The target is a protein serine/threonine phosphatase from Eubacteriales.

Target sequence: MRGFAKTDVGKAREMNQDYYYIPSSENDLQIYILADGMGGYNGGEIASRLATETTKNYIQNNFDKIEHEKEAILKLVKDAIEYANFVVYEESKKDENLQGMGTTLDVCFIYNNKIYIGHVRRQ

Starting minibinder sequence: DDVRFMAVDLERLQGFSRVARSMLRQARDDPDKRRAVRKLLARDLRYFADAGLIPDPGGDPDELIDDATRRLAAELQ

Predicted starting complex, target first:
Amino acid sequence: MRGFAKTDVGKAREMNQDYYYIPSSENDLQIYILADGMGGYNGGEIASRLATETTKNYIQNNFDKIEHEKEAILKLVKDAIEYANFVVYEESKKDENLQGMGTTLDVCFIYNNKIYIGHVRRQ
Amino acid sequence: DDVRFMAVDLERLQGFSRVARSMLRQARDDPDKRRAVRKLLARDLRYFADAGLIPDPGGDPDELIDDATRRLAAELQ
């Protein structure tokens, strides 16, 4: 995991706290994720890592439970991202220093000659 | 609320190039981000070519990514 922070005094406005996931092998589900976190007090780093891991795990854990057709796979990607957004939001409420934290999220899932893309500017 | 979800047929290769450049732009001058994105892009290009979904790129995939990186660097200067 990697992250950068550009910290203004007591407030983060532009922090490139990235996190990414790349499949470990060609035999794994081909999930590629880039998240660029925003927020002070490590909020951006927490948001990007949590969104990336939640999205990845959701797809990995549920792919074998759906039909492997276009509409179902797209819904899986959408549901994964929406769940990650919920998880990041709930985490932000646990600590006042994390309020307002968020991340961009770019998810590419390649399956059966299609690329499935989910893009979220902020969560 | 800028959320987009789409399934992209692989014949839309120009959209892939734009996504690749956007990801490189987000990497800016971060060597670790650029390195990860470059690996991802090269693998995707090779993967598509190997699957017969696109013609083999007319050059070294790393050189194609380098070209996009140079353009991004010029924009940031």

Every structure and outcome described here reflects a computed view of the interface, not a laboratory measurement.

## Mutant 1: K33F

The substitution K33F, in a binder loop, is predicted to bind worse than the starting design. It exchanges a flexible, positively charged side chain for an aromatic ring. Neither version can be placed reliably on the target, so no contact explains the loss, and Lys33 stays.

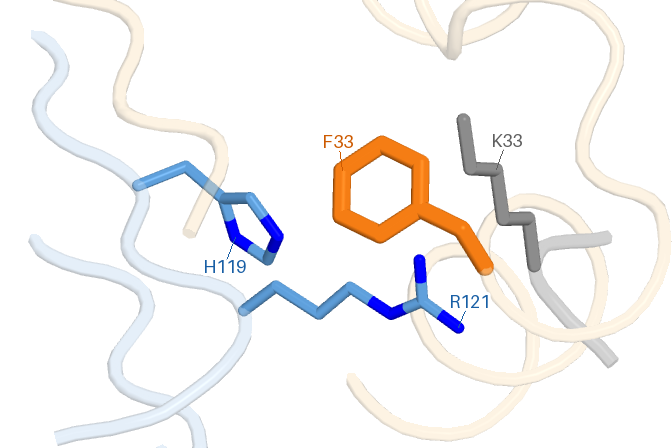
K33F near target His119 and Arg121, with the old binder laid onto the new pose; the old side chain is gray, the new one orange and the target residues blue. Dashes in these pictures mark polar contacts in a single prediction; some don't hold up in repeat predictions, and the text doesn't count them.

## Mutant 2: D2K, V8A, A36G

With D2K, V8A and A36G, predicted binding is probably worse. The binder reverses a charge at loop position 2, loses a strand-favoring valine at position 8 and gains flexibility at loop position 36. Its placement remains uncertain, and the substitutions are dropped.

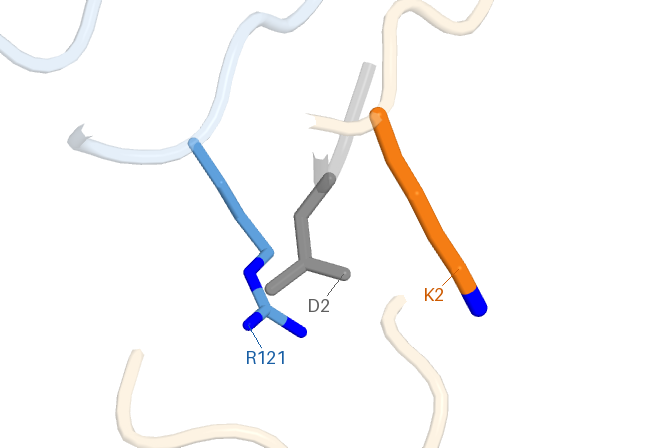
D2K beside target Arg121.

## Mutant 3: F5Q, A7L, L40P

Combining F5Q, A7L and L40P gives a design predicted to bind worse. The binder's strand trades a ring for a polar amide and a methyl group for a larger branch, while proline constrains a loop. There are no dependable contacts to interpret, and the starting design is retained.

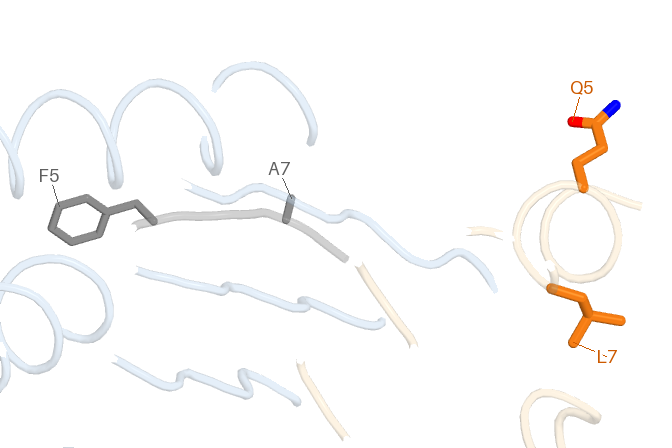
F5Q and A7L, with the old binder laid onto the new pose and no target residue close enough to draw.

## Mutant 4: V8K

V8K alone is predicted to bind worse and is discarded. Lysine favors a strand less than valine does, so it may unsettle this part of the binder. That inference comes from general chemistry, since neither design has a well-defined position on the target.

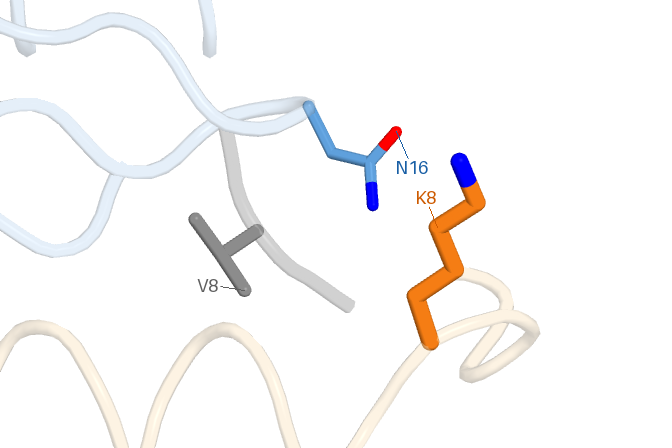
V8K near target Asn16, with the old binder overlaid on the new pose.

## Mutant 5: R43E

Reversing a loop charge with R43E makes predicted binding worse. A shorter, acidic side chain replaces a long, basic one, but the modelled complexes are too uncertain to identify a partner for either. The binder keeps Arg43.

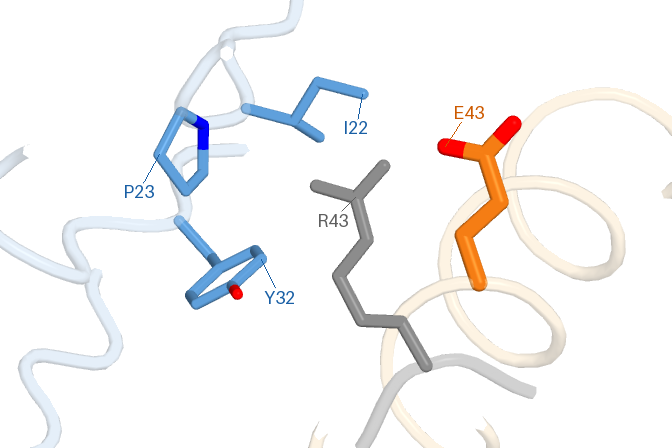
R43E with target Ile22, Pro23 and Tyr32.

## Mutant 6: R4F, M6I, L10Y

The mutant carrying R4F, M6I and L10Y is predicted to bind worse. Aromatic rings enter the binder's strand and the loop after it, and position 6 gains a side chain that branches next to the backbone. No clear binding mode emerges, and none of the three is kept.

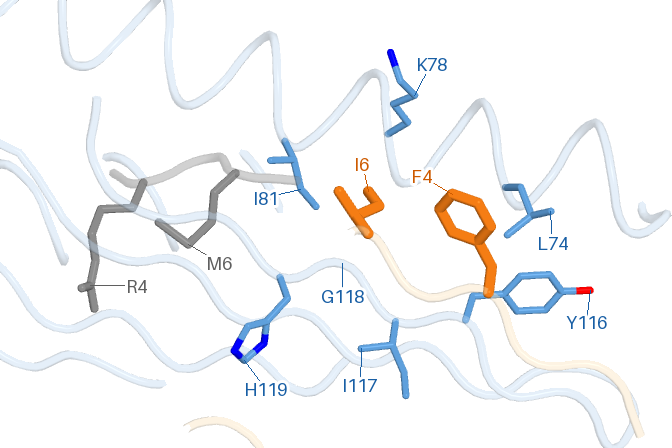
M6I and R4F near target Leu74, Lys78, Ile81 and Tyr116 to His119, with the old binder overlaid on the new pose.

## Mutant 7: D44V, Y47P, P61L

Together, D44V, Y47P and P61L probably worsen predicted binding. Binder loop positions 44 and 47 lose a charge and a ring, respectively, and a helix loses a proline. Their effects cannot be separated or traced to contacts, and the starting design remains the best design so far.

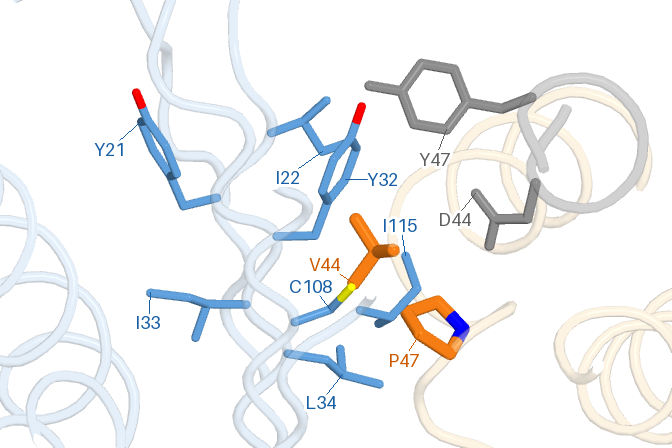
D44V and Y47P near target Tyr32, Leu34, Cys108 and Ile115, with the old binder overlaid on the new pose.

## Mutant 8: D44P

With D44P, the design is predicted to bind worse. Proline removes a negative charge from the binder loop, but also restricts the backbone and eliminates a hydrogen bond donor. The interface stays unresolved, and the substitution is set aside.

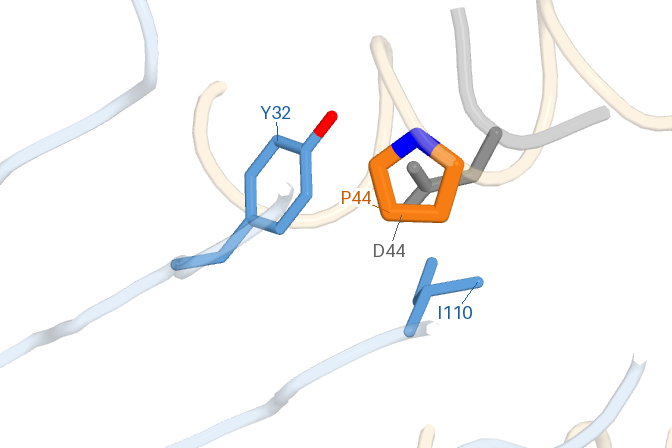
D44P with target Tyr32 and Ile110.

## Mutant 9: R4N, M6F, L40F

R4N, M6F and L40F yield a mutant predicted to bind worse. The binder's strand loses a positive charge, and rigid rings replace aliphatic side chains at strand position 6 and loop position 40. Without a trustworthy placement the cause is unclear, and all three are dropped.

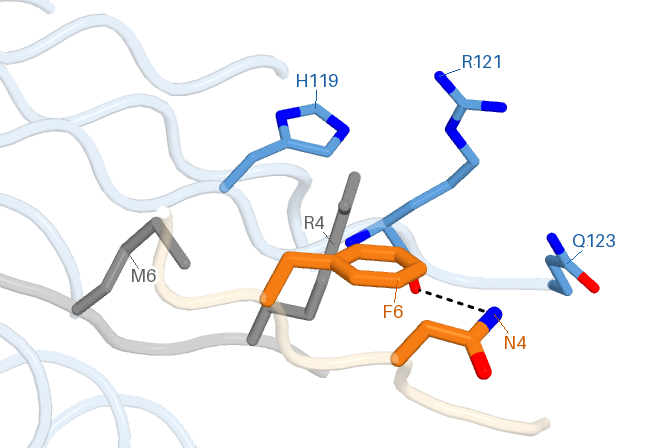
M6F and R4N near target His119, Arg121 and Gln123, with the old binder overlaid on the new pose.

## Mutant 10: D2N, R28V, A36M

After the loop substitutions D2N, R28V and A36M, predicted binding is worse. Removing charges and adding hydrophobic bulk at these binder positions does not establish a definite interface. The starting design is still the best design so far.

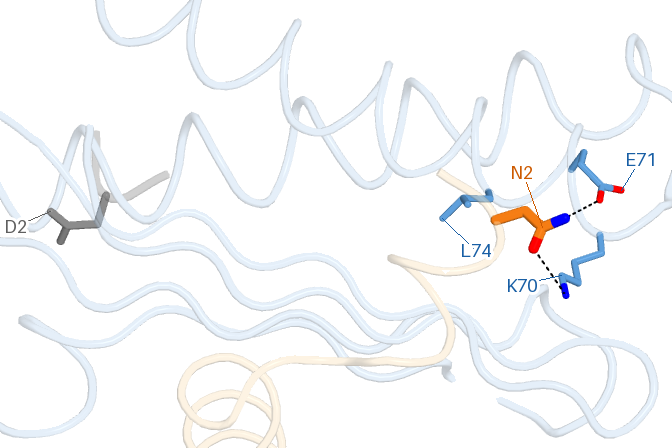
D2N near target Lys70, Glu71 and Leu74, with the old binder overlaid on the new pose.

## Mutant 11: M6L, D32G, D44V

The mutant carrying M6L, D32G and D44V is predicted to bind far better and becomes the best design so far. The binder now takes a defined position. Its strand residue Leu6 forms a backbone hydrogen bond with the backbone of target Ile117, and its loop residue Val44 rests against that same isoleucine. Binder Gly32, also in a loop, only grazes target Tyr20.

Valine plausibly suits the nonpolar surface of Ile117 better than aspartate, whose charge is costly to bury. However, D44V was also present in mutant 7, with different companions, and no single substitution can be credited here. All three are carried forward.

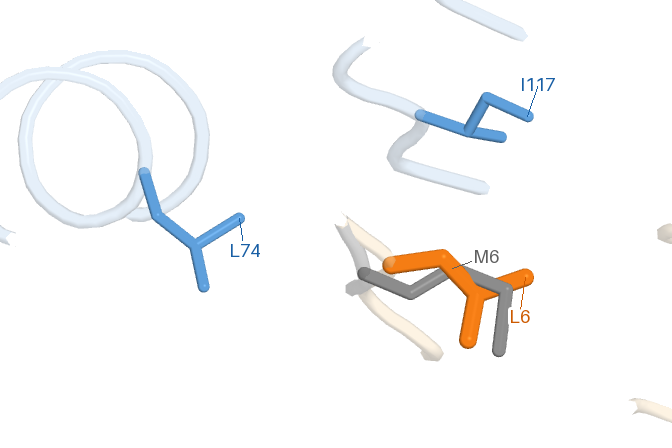
M6L with target Leu74 and Ile117.

## Mutant 12: Q26M

Adding Q26M gives a design predicted to bind worse. Binder Gln26 lies against Ser25 and Glu26 in a target loop, whereas the methionine finds no consistent partner. Losing this loop-to-loop contact may account for the result in this sequence background, and the glutamine is retained.

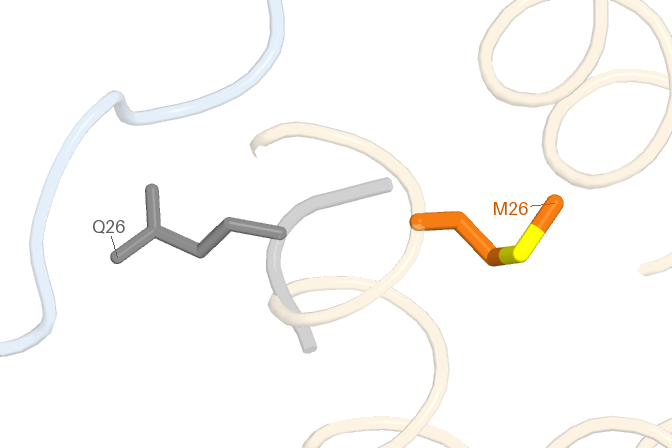
Q26M, with the old binder overlaid on the new pose and no target residue close enough to draw.

## Mutant 13: A36L

Enlarging a loop side chain with A36L worsens predicted binding. Binder Ala36 touches target Tyr20, and leucine keeps that contact while also reaching target Leu34. Elsewhere, binder Leu24 meets target Tyr32, but binder Val19 and Gln26 part from target Ile110 and Ser25, respectively.

The extra bulk seems to shift the binder, so that a local gain costs contacts farther away. Ala36 stays.

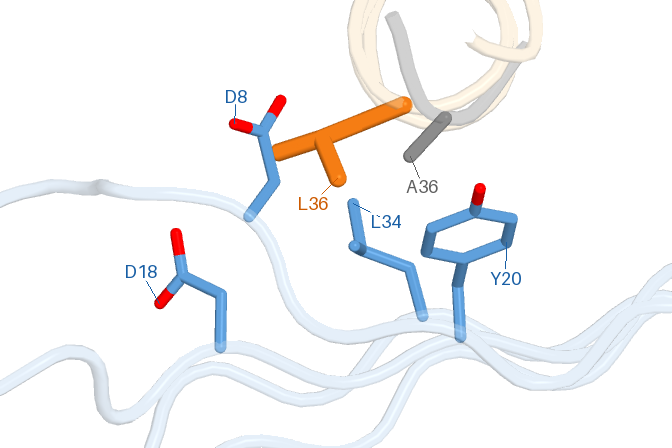
A36L with target Asp8, Asp18, Tyr20 and Leu34.

## Mutant 14: L6T

The strand substitution L6T is predicted to bind far worse. Threonine preserves the backbone hydrogen bond to target Ile117 and even adds packing against it. Nearby, target Leu74 contacts binder Phe5 in place of Ala7, while binder Val19 loses target Ile110 and binder Gln26 loses target Ser25.

These shifts do not fully explain so large a loss. One possibility is that a small, polar side chain fits these nonpolar surroundings poorly, even with the backbone pairing intact. Leu6 is kept.

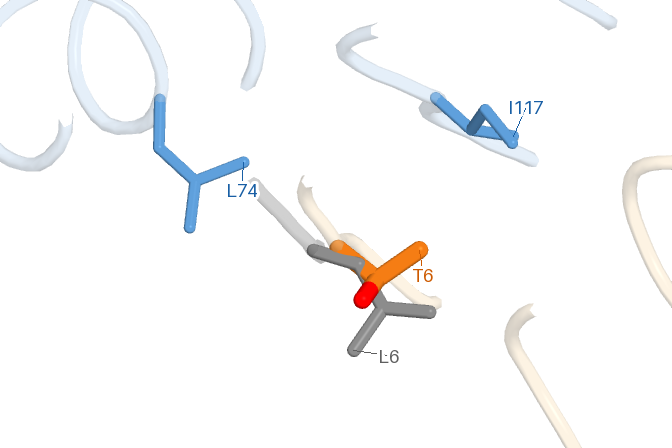
L6T with target Leu74 and Ile117.

## Mutant 15: Y47Q

With Y47Q, the design is predicted to bind better. In the binder loop, Tyr47 donates a hydrogen bond to target Asp106 and lies against target Ile117 and His119. Glutamine retains only the His119 contact. Meanwhile, binder Arg35 gains a salt bridge to target Asp8 and binder Leu40 reaches target Tyr32, although binder Val3 loses target Val120.

The slimmer side chain may let the neighboring loop settle more comfortably, outweighing the contacts it gives up. This mutant becomes the best design so far.

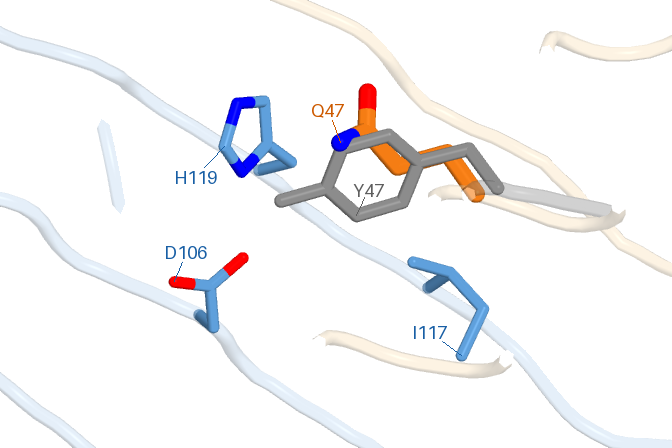
Y47Q with target Asp106, Ile117 and His119.

## Mutant 16: Q26M

Made in the binder that carries Gln47, Q26M leaves predicted binding about the same. This time methionine maintains the contacts with target Ser25 and Glu26 and adds target Pro23, whose ring suits a nonpolar partner. The salt bridges from binder Asp30 to target Lys6 and from binder Arg35 to target Asp8 disappear, as does the contact between binder Lys33 and target Phe4.

Gains and losses appear to cancel, and the substitution is not adopted. Comparison with mutant 12 shows that its effect depends on the rest of the binder.

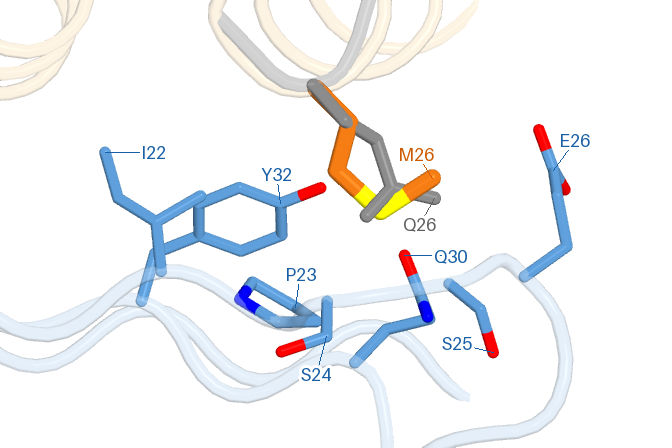
Q26M with target Ile22 to Glu26, Gln30 and Tyr32.

## Mutant 17: A7V, M23N, K33V

Combining A7V, M23N and K33V makes predicted binding far worse. Beforehand, the binder's strand residue Ala7 nestles among target Lys70, Leu74 and Tyr116. Its loop residue Met23 meets target Tyr32 and Ile110, and its loop residue Lys33 lies along target Phe4, Tyr20 and Ile22. Afterward, the binder no longer has a reliable placement.

Valine may crowd position 7, asparagine may put a polar group against a hydrophobic patch, and valine may lack the reach of lysine at position 33. Any of these could contribute, and none is kept.

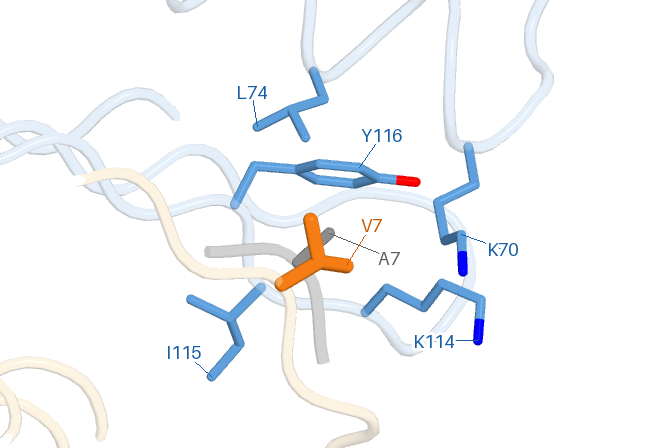
A7V with target Lys70, Leu74, Lys114, Ile115 and Tyr116.

## Mutant 18: Q26M, A42R, F48L

The loop substitutions Q26M, A42R and F48L give a design predicted to bind better, and all three are kept. Binder Met26 again adds target Pro23 to its contacts with Ser25 and Glu26. Binder position 42 has no lasting contact as either alanine or arginine. Binder Phe48 touches target Ile115 and Ile117, whereas leucine touches only Ile117. Binder Val44 also gains target Cys108, while the salt bridge from binder Arg35 to target Asp8 is lost.

Since Q26M alone changes little in this background, the gain presumably involves A42R, F48L or the combination. A smaller residue at position 48 might let Val44 sit closer, but no mutant isolates that effect.

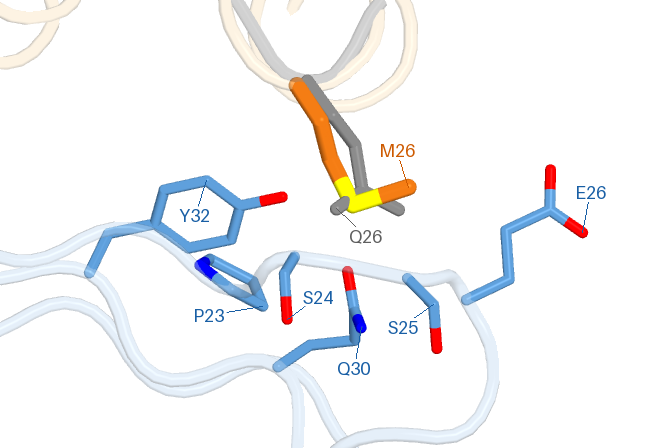
Q26M with target Pro23 to Glu26, Gln30 and Tyr32.

## What the target favors

Mutant 18 is the best design overall and is predicted to bind far better than the start, with a confidently modelled interface. It carries M6L, Q26M, D32G, A42R, D44V, Y47Q and F48L.

Final sequence: DDVRFLAVDLERLQGFSRVARSMLRMARDDPGKRRAVRKLLRRVLRQLADAGLIPDPGGDPDELIDDATRRLAAELQ

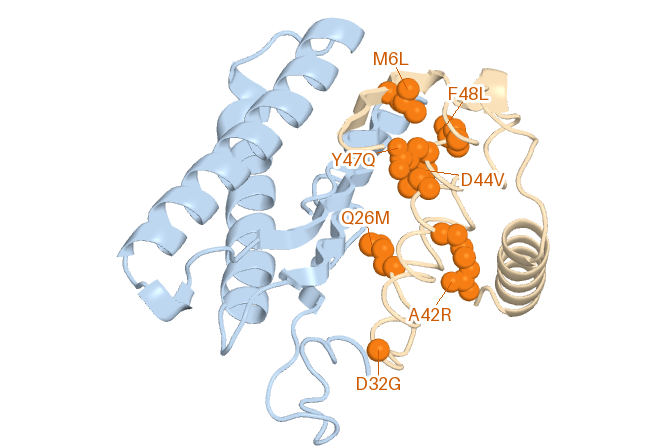
The final complex, with the target pale blue, the binder pale orange and the side chains that differ from the start as orange spheres.

The predictions favor a binder strand that pairs with a strand of the target. Binder Arg4, Leu6 and Val8 make backbone hydrogen bonds to target His119, Ile117 and Ile115, respectively. Along this strand, leucine is much preferred to threonine at position 6, the ring of Phe5 meets target Lys78 and Ile81, and the small Ala7 fits beside target Leu74.

They also favor moderately sized nonpolar side chains over the target's hydrophobic strand surface. Binder Val19, Met23, Leu40, Val44 and Leu48 together cover target Tyr32, Leu34, Cys108, Ile110 and Ile117. Complementary charges accompany this packing: binder Lys39 and Arg43 pair with target Asp36, Arg43 also with target Asp106, binder Arg25 with target Glu26, and binder Asp9 with target Lys114. Most of these roles are read from the final model and are not tested individually.

Extra bulk is disfavored at binder positions 36 and 47, where alanine outperforms leucine and glutamine outperforms tyrosine. The predictions also argue against combining a larger residue at position 7, a polar one at 23 and a shorter one at 33. They favor side chains that preserve the fit of the whole interface, even when a bulkier alternative touches more of the target locally.